Client: What is the target?

Consultant: An S26 family signal peptidase from Sphingomonadales, possibly just one domain of it.

Client: The target sequence is: MLLSSSWAQRTLALAGGLSALGAWSWVDAFAHDHLFLVNRTGSLPNWAFFIERQKHAALGDTVFFVPPNDPLVVAHFGREPAPFGKIVYAVAGDEVVHRGNVVLVRSAGTKEWRMVALTKPLSMRGERLEAGPSGTIPPGCLYVGTPHKHGFDSRYKAIGFVCRDRLIGVAKAMIL

The starting minibinder, 63 residues long, is: QSAEEAEFARLVRRLARRLFPGPFTLEVRRSKAPGSDEPGLDAVITLASGDVVYIPPVDEDEI

Predicted structure:
């Protein structure tokens, strides 16, 4: 009766091996296209994310990027800051206008404006915060932000538009 | 219209007069932003040009 046991052991081993190869291949493909980041701040609703490196960012997506090497960034976050996670409020071709401390955006040629940010003149440390860029968002660039009044994002010159050279990828929302 | 809505309308009207010349209309609405548990008020401003401006929930100390 060990004959059926030996055949069953070979079948089980082969099935196990194929399943492990399939799982390994899926994990490898997933890891190649994704990153895992922990949200170290309260500026996003989730505290951990998987990042899709090859996904095109759309309105409302959360993106992660390398902040620019600006003196204000270095002063608050050091020379090698962790990636910033922010929400896409406007995309390439959209228009950005500043009216006083209010930032408005629209899709080009439309009559529908959205208030996406309010600027402050000074940081909590008393440092000057210069308003971010205005006009048509360049190809390959995004306008990003958060709903928080103390957000440090595209509303200020120190961050500005987030362009492809700084973009890490698009997050899938995770609840951890 | 509740007292909360009236106060928000006054806040947004003051903001709109600062930002936009000329006449406008204002509609205050209840809004629940995606991913937020906080109820809030938002507003839509219609300008004489026909342009429409959306104002999300904001506090007075932010404006």
């Amino acid at each position: 009766m060990l004959l059926s046991s030996s055949w069953a052991q070979r079948t089980l081993a082969l099935a196990g091996g194929l399943s492990a190869l399939g799982a390994w291949s899926w994990v490898d493909a997933f890891a190649h296209d994704h990153l895992f980041l922990v949200n170290r701040t309260g500026s996003l609703p989730n505290w951990a994310f998987f990042i899709e490196r090859q996904k095109h960012a759309a309105l409302g997506d959360t993106v992660f990027f390398v902040p620019p090497n600006d003196p204000l960034v270095v002063a608050h976050f050091g020379r090698e800051p962790a990636p910033f996670g922010k929400i896409v409020y406007a995309v390439a071709g959209d228009e950005v206008v500043h009216r006083g401390n209010v930032v408005l955006v629209r899709s080009a040629g439309t009559k529908e404006w959205r208030m996406v940010a309010l600027t402050k003149p000074l940081s909590m440390r008393g440092e000057r915060l210069e308003a971010g860029p205005s006009g048509t968002i360049p190809p390959g660039c995004l306008y990003v932000g958060t709903p928080h009044k103390h957000g440090f994002d595209s509303r200020y010159k120190a961050i500005g538009f987030v362009c492809r050279d700084r973009l890490i990828g698009v997050a899938k929302a995770m609840i951890l | 219209q509740s007292a909360e809505e009236a106060e928000f309308a006054r806040l947004v009207r003051r903001l709109a007069r600062r930002l936009f010349p000329g006449p406008f209309t204002l509609e205050v609405r209840r809004s629940k932003a995606p991913g937020s548990d906080e109820p809030g008020l938002d507003a839509v401003i219609t300008l004489a040009s026909g342009d429409v401006v959306y104002i999300p929930p904001v506090d007075e100390d932010e404006i």

Where does it sit?

Consultant: Its third strand pairs with the target's backbone at Lys111, Trp113 and Met115. Its first helix meets target Arg99, Asn101 and Val102, and its tail reaches target Lys149. All structures and binding effects here come from computed models, not measurements. Each mutant is compared with the template, the best design so far.

Client: Does a binder with phenylalanine in place of Arg18, leucine in place of both Val53 and Ile55, and aspartate in place of Glu62 show enhanced binding?

Consultant: No, predicted binding drops sharply, and the mutant has no reliable placement. Phenylalanine cannot replace Arg18's hydrogen bond to target Asn101. The other swaps alter side chains touching target Trp113, Met115 and Lys149, so the cause stays open.

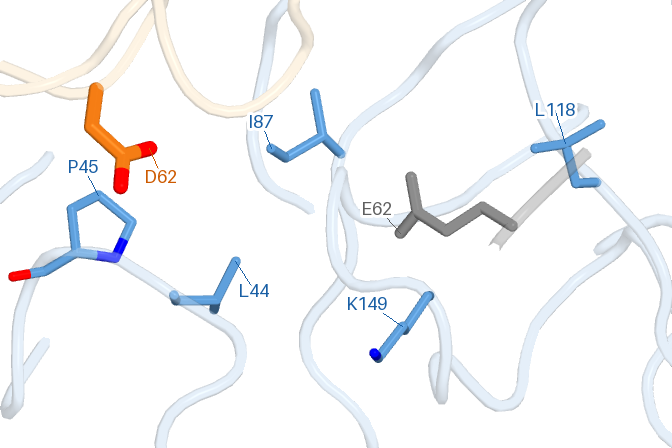
Aspartate in place of Glu62, overlaid on the template's pose near target Leu118 and Lys149, with old side chains gray, new ones orange and target residues blue. In every panel, a dashed line is a polar contact in that particular model; the discussion ignores those that don't recur across predictions.

Client: Does lysine in place of Asp37 make a better or a worse binder?

Consultant: A far worse one, by prediction, with no dependable pose. Asp37 lies in a loop without lasting target contact, so the contacts don't explain this.

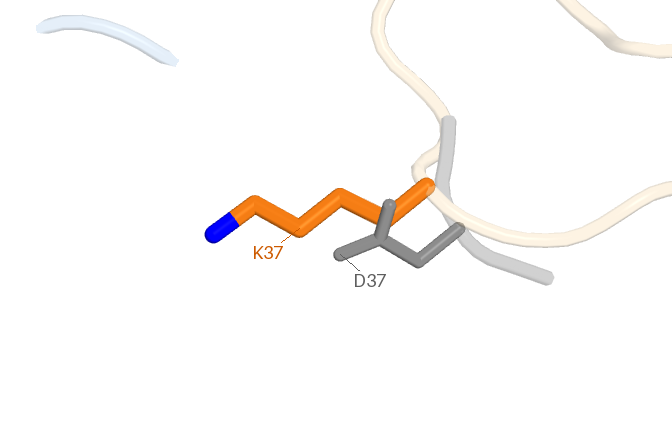
Lysine in place of Asp37, with no target residue close enough to draw.

Client: What happens to affinity with aspartate in place of Pro21?

Consultant: Predicted affinity falls steeply, and the docking becomes uncertain. Pro21 only grazes target Arg99. Aspartate could in principle pair with that arginine, but proline's rigid ring may matter more for shaping the loop after the helix.

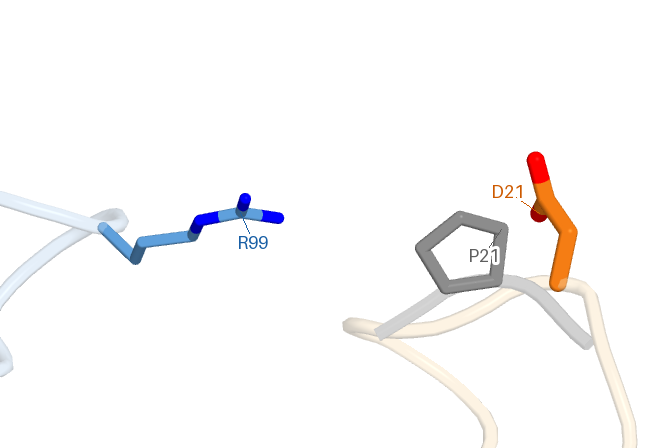
Aspartate in place of Pro21, overlaid on the template's pose beside target Arg99.

Client: Consider tyrosine in place of Leu15, lysine in place of Phe20, tryptophan in place of Tyr54 and serine in place of Ile55. Do they raise, lower or preserve binding?

Consultant: They lower predicted binding greatly, leaving no convincing complex. Phe20 and Ile55 rest against target Leu104 and Met115, greasy surfaces that probably suit lysine and serine poorly. No swap can be blamed individually.

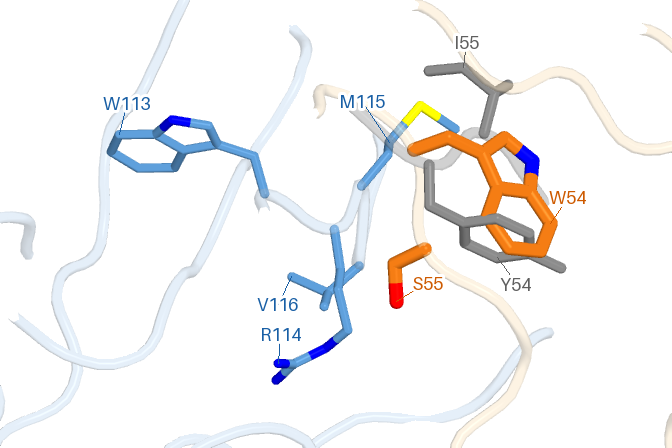
Tryptophan in place of Tyr54 and serine in place of Ile55, overlaid on the template's pose near target Trp113, Arg114 and Met115.

Client: Is the binder weaker with serine in place of Arg18, tyrosine in place of Asp51, glutamine in place of Val52 and arginine in place of Tyr54?

Consultant: Yes, it is predicted to be much weaker, with no trustworthy pose. Arg18 and Asp51 hydrogen-bond to target Asn101 and Trp113, and their replacements may not. Val52 and Tyr54 pair through backbone atoms, which any of these residues could supply.

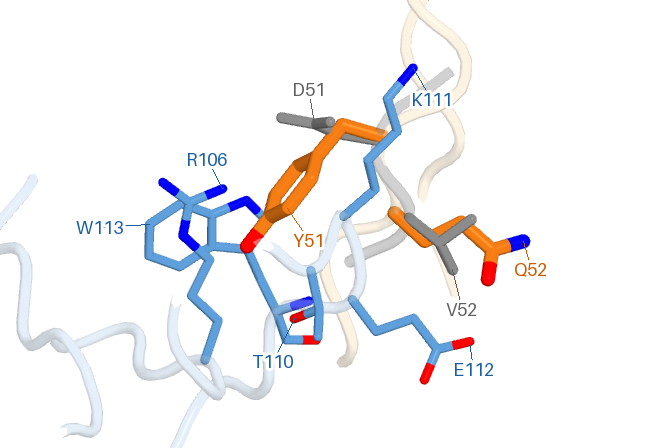
Tyrosine in place of Asp51 and glutamine in place of Val52, overlaid on the template's pose near target Lys111, Glu112 and Trp113.

Client: Does glutamate in place of Asp59 make the binder stick better?

Consultant: No, modelled binding is far worse and the placement unsure. The charge is unchanged and this tail residue has no persistent target contact, so the interface offers no explanation.

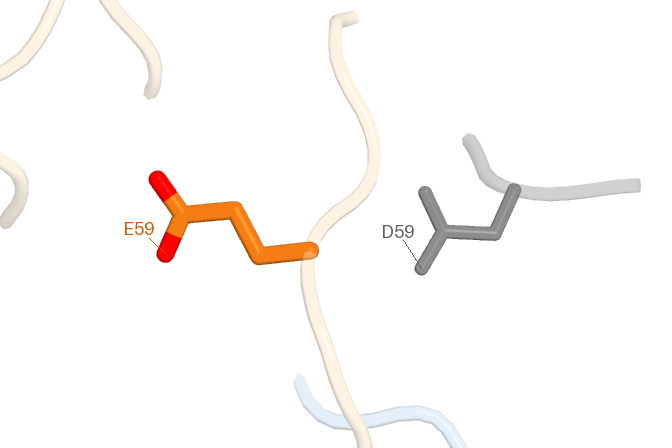
Glutamate in place of Asp59, overlaid on the template's pose, with no target residue close enough to draw.

Client: Does tyrosine in place of Asp51, alone, enhance binding?

Consultant: No, it greatly reduces predicted binding, and no credible pose emerges. Asp51 nestles against target Lys111 and Trp113 and hydrogen-bonds to the tryptophan. A bulky, neutral ring probably fits badly where a short acid sits beside a lysine.

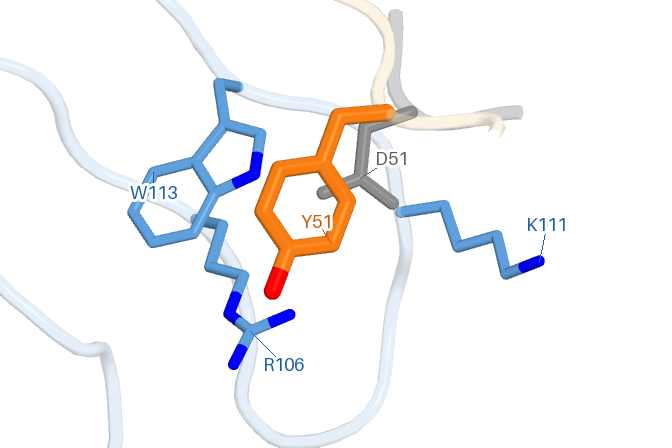
Tyrosine in place of Asp51, overlaid on the template's pose near target Arg106, Lys111 and Trp113.

Client: Take tryptophan in place of both Ser49 and Asp51, glutamine in place of Tyr54 and phenylalanine in place of Ile55. Better or worse?

Consultant: Much worse in the prediction, without a settled placement. Ser49 makes a backbone hydrogen bond to target Lys111, and large rings there and at 51 may crowd the start of the paired strand. That fits the tyrosine result, though the other swaps could contribute.

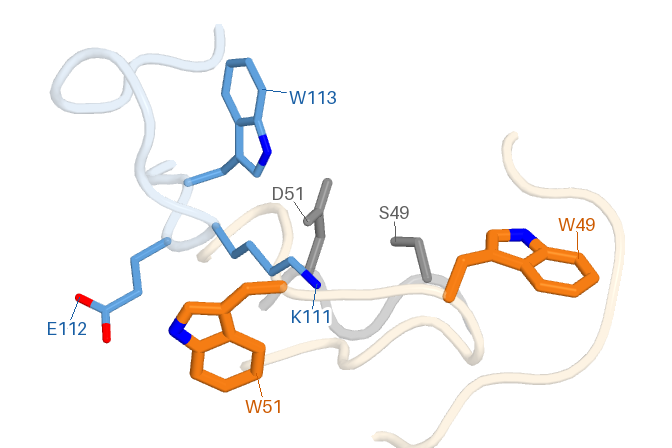
Tryptophan in place of Asp51 and Ser49, overlaid on the template's pose near target Lys111, Glu112 and Trp113.

Client: What happens to affinity with threonine in place of Val52?

Consultant: Predicted affinity rises greatly, and this mutant becomes the template. The backbone hydrogen bonds to target Lys111 and Trp113 are the same before and after, so contacts don't explain the gain. Perhaps a polar side chain suits a position near the target's charged Lys111 and Glu112.

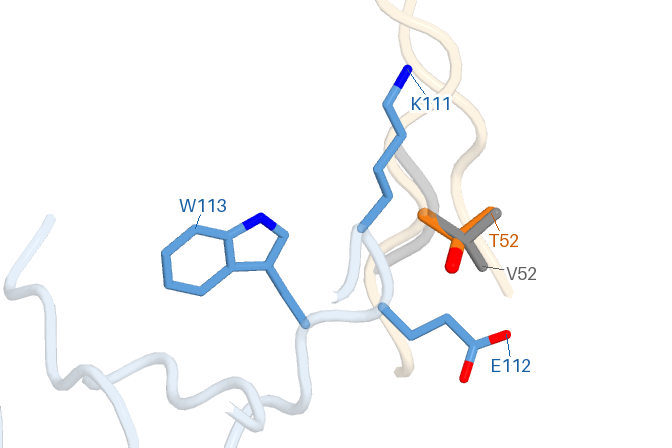
Threonine in place of Val52, beside target Lys111, Glu112 and Trp113.

Client: Consider lysine in place of Asp37, valine in place of Ile45, phenylalanine in place of Val58 and glutamine in place of Glu62. What do they do to binding?

Consultant: They raise predicted binding, and all carry forward into the template. Val58 only brushes target Met115, whereas phenylalanine lies against both Met115 and Leu118, plausibly covering more hydrophobic surface. Gln62 keeps the contact with target Lys149, adds Leu118 and makes a backbone hydrogen bond to Asn101. Binder Asp59 gains a salt bridge to Lys149.

Positions 37 and 45 still lack stable target contact. No swap earns the credit alone, but Lys37, costly in the starting design, is tolerated in this company.

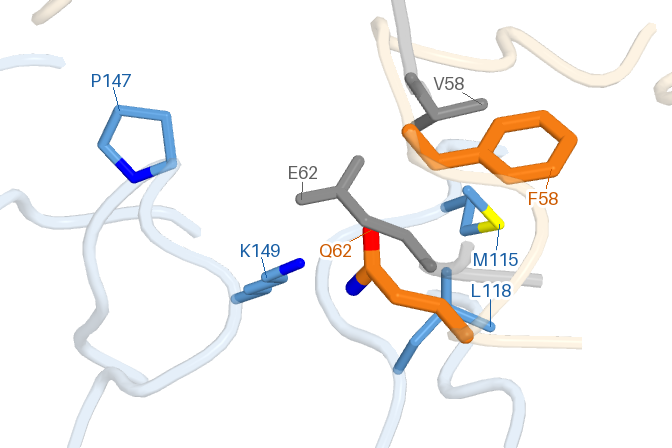
Glutamine in place of Glu62 and phenylalanine in place of Val58, near target Met115, Leu118 and Lys149.

Client: Is the binder weaker with phenylalanine in place of Leu19, tyrosine in place of Asp51, leucine in place of Val53 and threonine in place of Asp61?

Consultant: Yes, far weaker as modelled, and its position is unresolved. Tyr51 is already suspect, and threonine cannot keep Asp61's salt bridge to target Lys149. The larger residues at 19 and 53 might also fit poorly against target Val102 and Trp113.

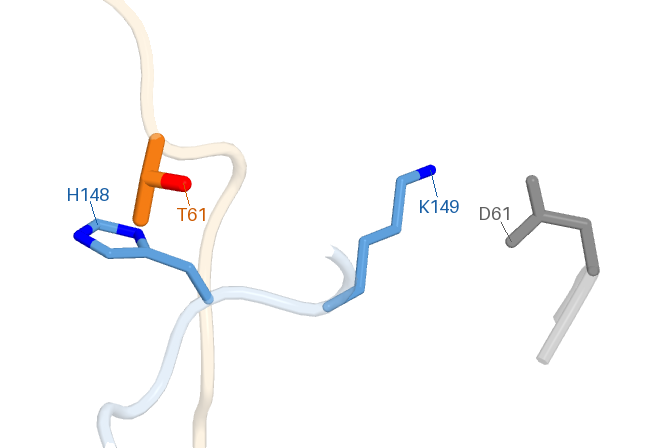
Threonine in place of Asp61, overlaid on the template's pose near target His148 and Lys149.

Client: Does tyrosine in place of Phe20 make it stick better?

Consultant: No, predicted binding is much worse, with no reliable docking. Phe20 leans on target Leu104. The added hydroxyl may be unwelcome in nonpolar surroundings, either there or within the binder's own fold.

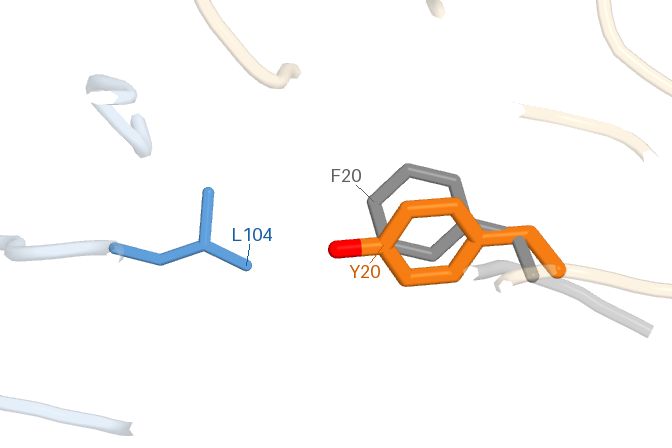
Tyrosine in place of Phe20, overlaid on the template's pose beside target Leu104.

Client: Is binding enhanced by glutamine in place of Arg18, asparagine in place of Leu19, and arginine in place of both Thr52 and Ile55?

Consultant: No, computed binding falls heavily and no firm pose remains. Leu19 touches target Arg99 and Val102, and Ile55 touches Met115. Polar or charged replacements probably suit that packing badly, though the swaps at 18 and 52 cloud the picture.

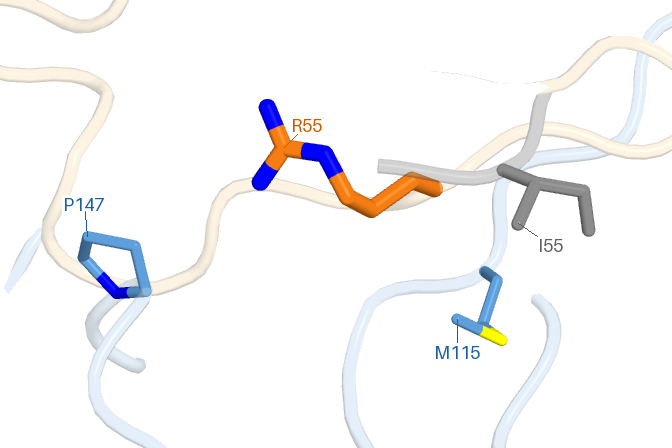
Arginine in place of Ile55, overlaid on the template's pose near target Met115 and Pro147.

Client: Do isoleucine in place of Leu19, aspartate in place of Gly50, glutamine in place of Val53 and glycine in place of Gln62 make a better or a worse binder?

Consultant: A far worse one in the model, which cannot place it with confidence. Glycine removes the side chain lying by target Leu118 and Lys149, and glutamine puts a polar group where Val53 meets target Trp113. Gly50, which skims target Lys111, may also need its backbone freedom. These effects can't be separated.

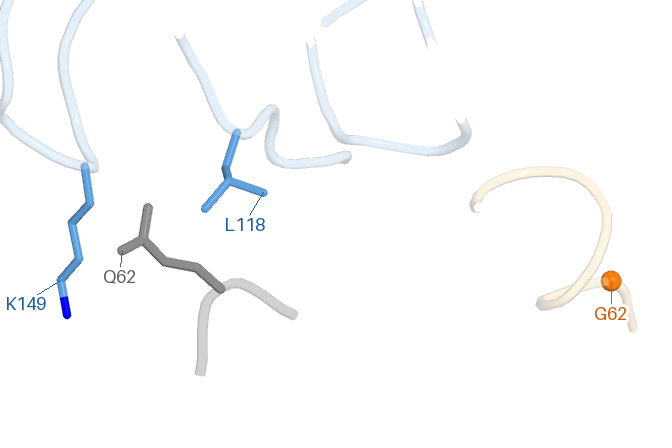
Glycine in place of Gln62, overlaid on the template's pose near target Leu118 and Lys149.

Client: What happens to affinity with tyrosine in place of Asp42?

Consultant: Predicted affinity rises, making this the template. Neither residue at this second-strand position holds a target contact, so the effect appears indirect. Binder Lys37 now touches target Gly60 and forms a salt bridge with target Asp61. Binder Tyr54 gains contact with target Glu112, while Phe20 loses its contact with target Leu104.

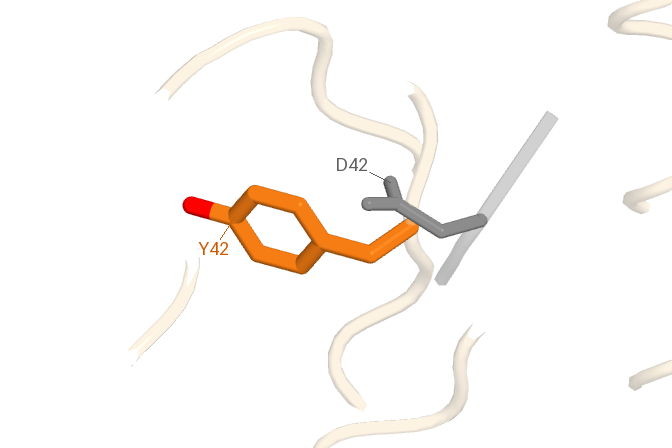
Tyrosine in place of Asp42, with no target residue close enough to draw.

Client: Consider glutamine in place of Thr52. Does it raise, lower or preserve binding?

Consultant: It roughly preserves predicted binding, and the template keeps threonine. The backbone bonds to target Lys111 and Trp113 persist, so threonine's branched shape seems inessential here.

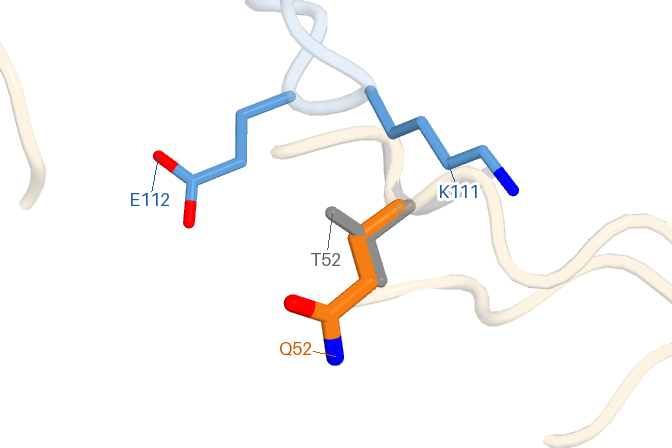
Glutamine in place of Thr52, beside target Lys111 and Glu112.

Client: Does isoleucine in place of Pro34 weaken the binder?

Consultant: No, predicted binding is about unchanged, so proline stays. Pro34 just brushes target Arg114, while isoleucine settles against both Arg114 and Tyr89. However, binder Lys37 loses its hold on target Gly60 and Asp61, which may cancel the gain.

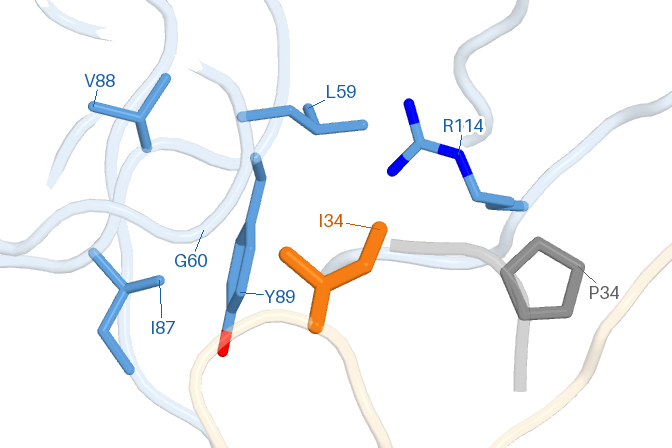
Isoleucine in place of Pro34 near target Tyr89 and Arg114, with the template overlaid on the new pose.

Client: Which design is best overall?

Consultant: The template with Lys37, Tyr42, Val45, Thr52, Phe58 and Gln62. It is predicted to bind far better than the start, with a confidently modelled interface.

Its sequence is: QSAEEAEFARLVRRLARRLFPGPFTLEVRRSKAPGSKEPGLYAVVTLASGDTVYIPPFDEDQI

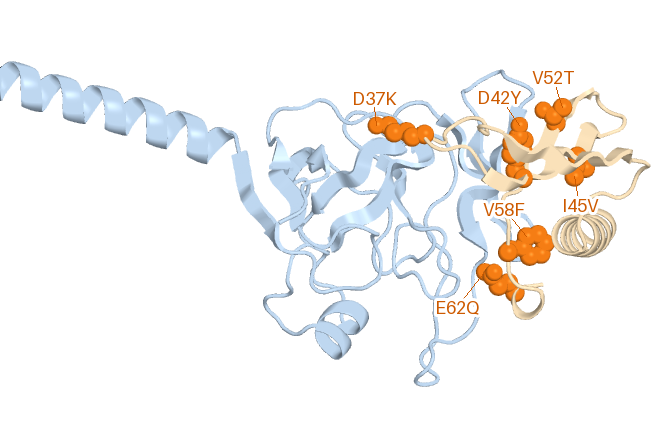
The final complex, with the target pale blue, the binder pale orange and side chains differing from the start as orange spheres.

Client: What does this target want from a binder?

Consultant: The predictions favor a strand whose backbone, at binder positions 52 and 54, pairs with target Lys111, Trp113 and Met115. Along it they favor aspartate at 51 and polar threonine or glutamine at 52. The best design also sets hydrophobic Val53 against target Trp113, and Ile55, Pro56 and Phe58 against Met115, with Phe58 reaching Leu118.

Around that core, binder Arg18 and Gln62 hydrogen-bond to target Asn101, and Leu19 covers Arg99 and Val102. Binder Asp59 and Asp61 pair with target Lys149, and Lys37 with target Asp61. Most of these preferences rest on contacts and combined swaps, while tyrosine at 42 helps on its own, apparently indirectly.

The predictions argue against tyrosine at 20 or 51 and, in the starting design, against aspartate at 21, glutamate at 59 or lysine alone at 37. Less certainly, they discourage polar residues on the hydrophobic contacts at 19, 53 and 55.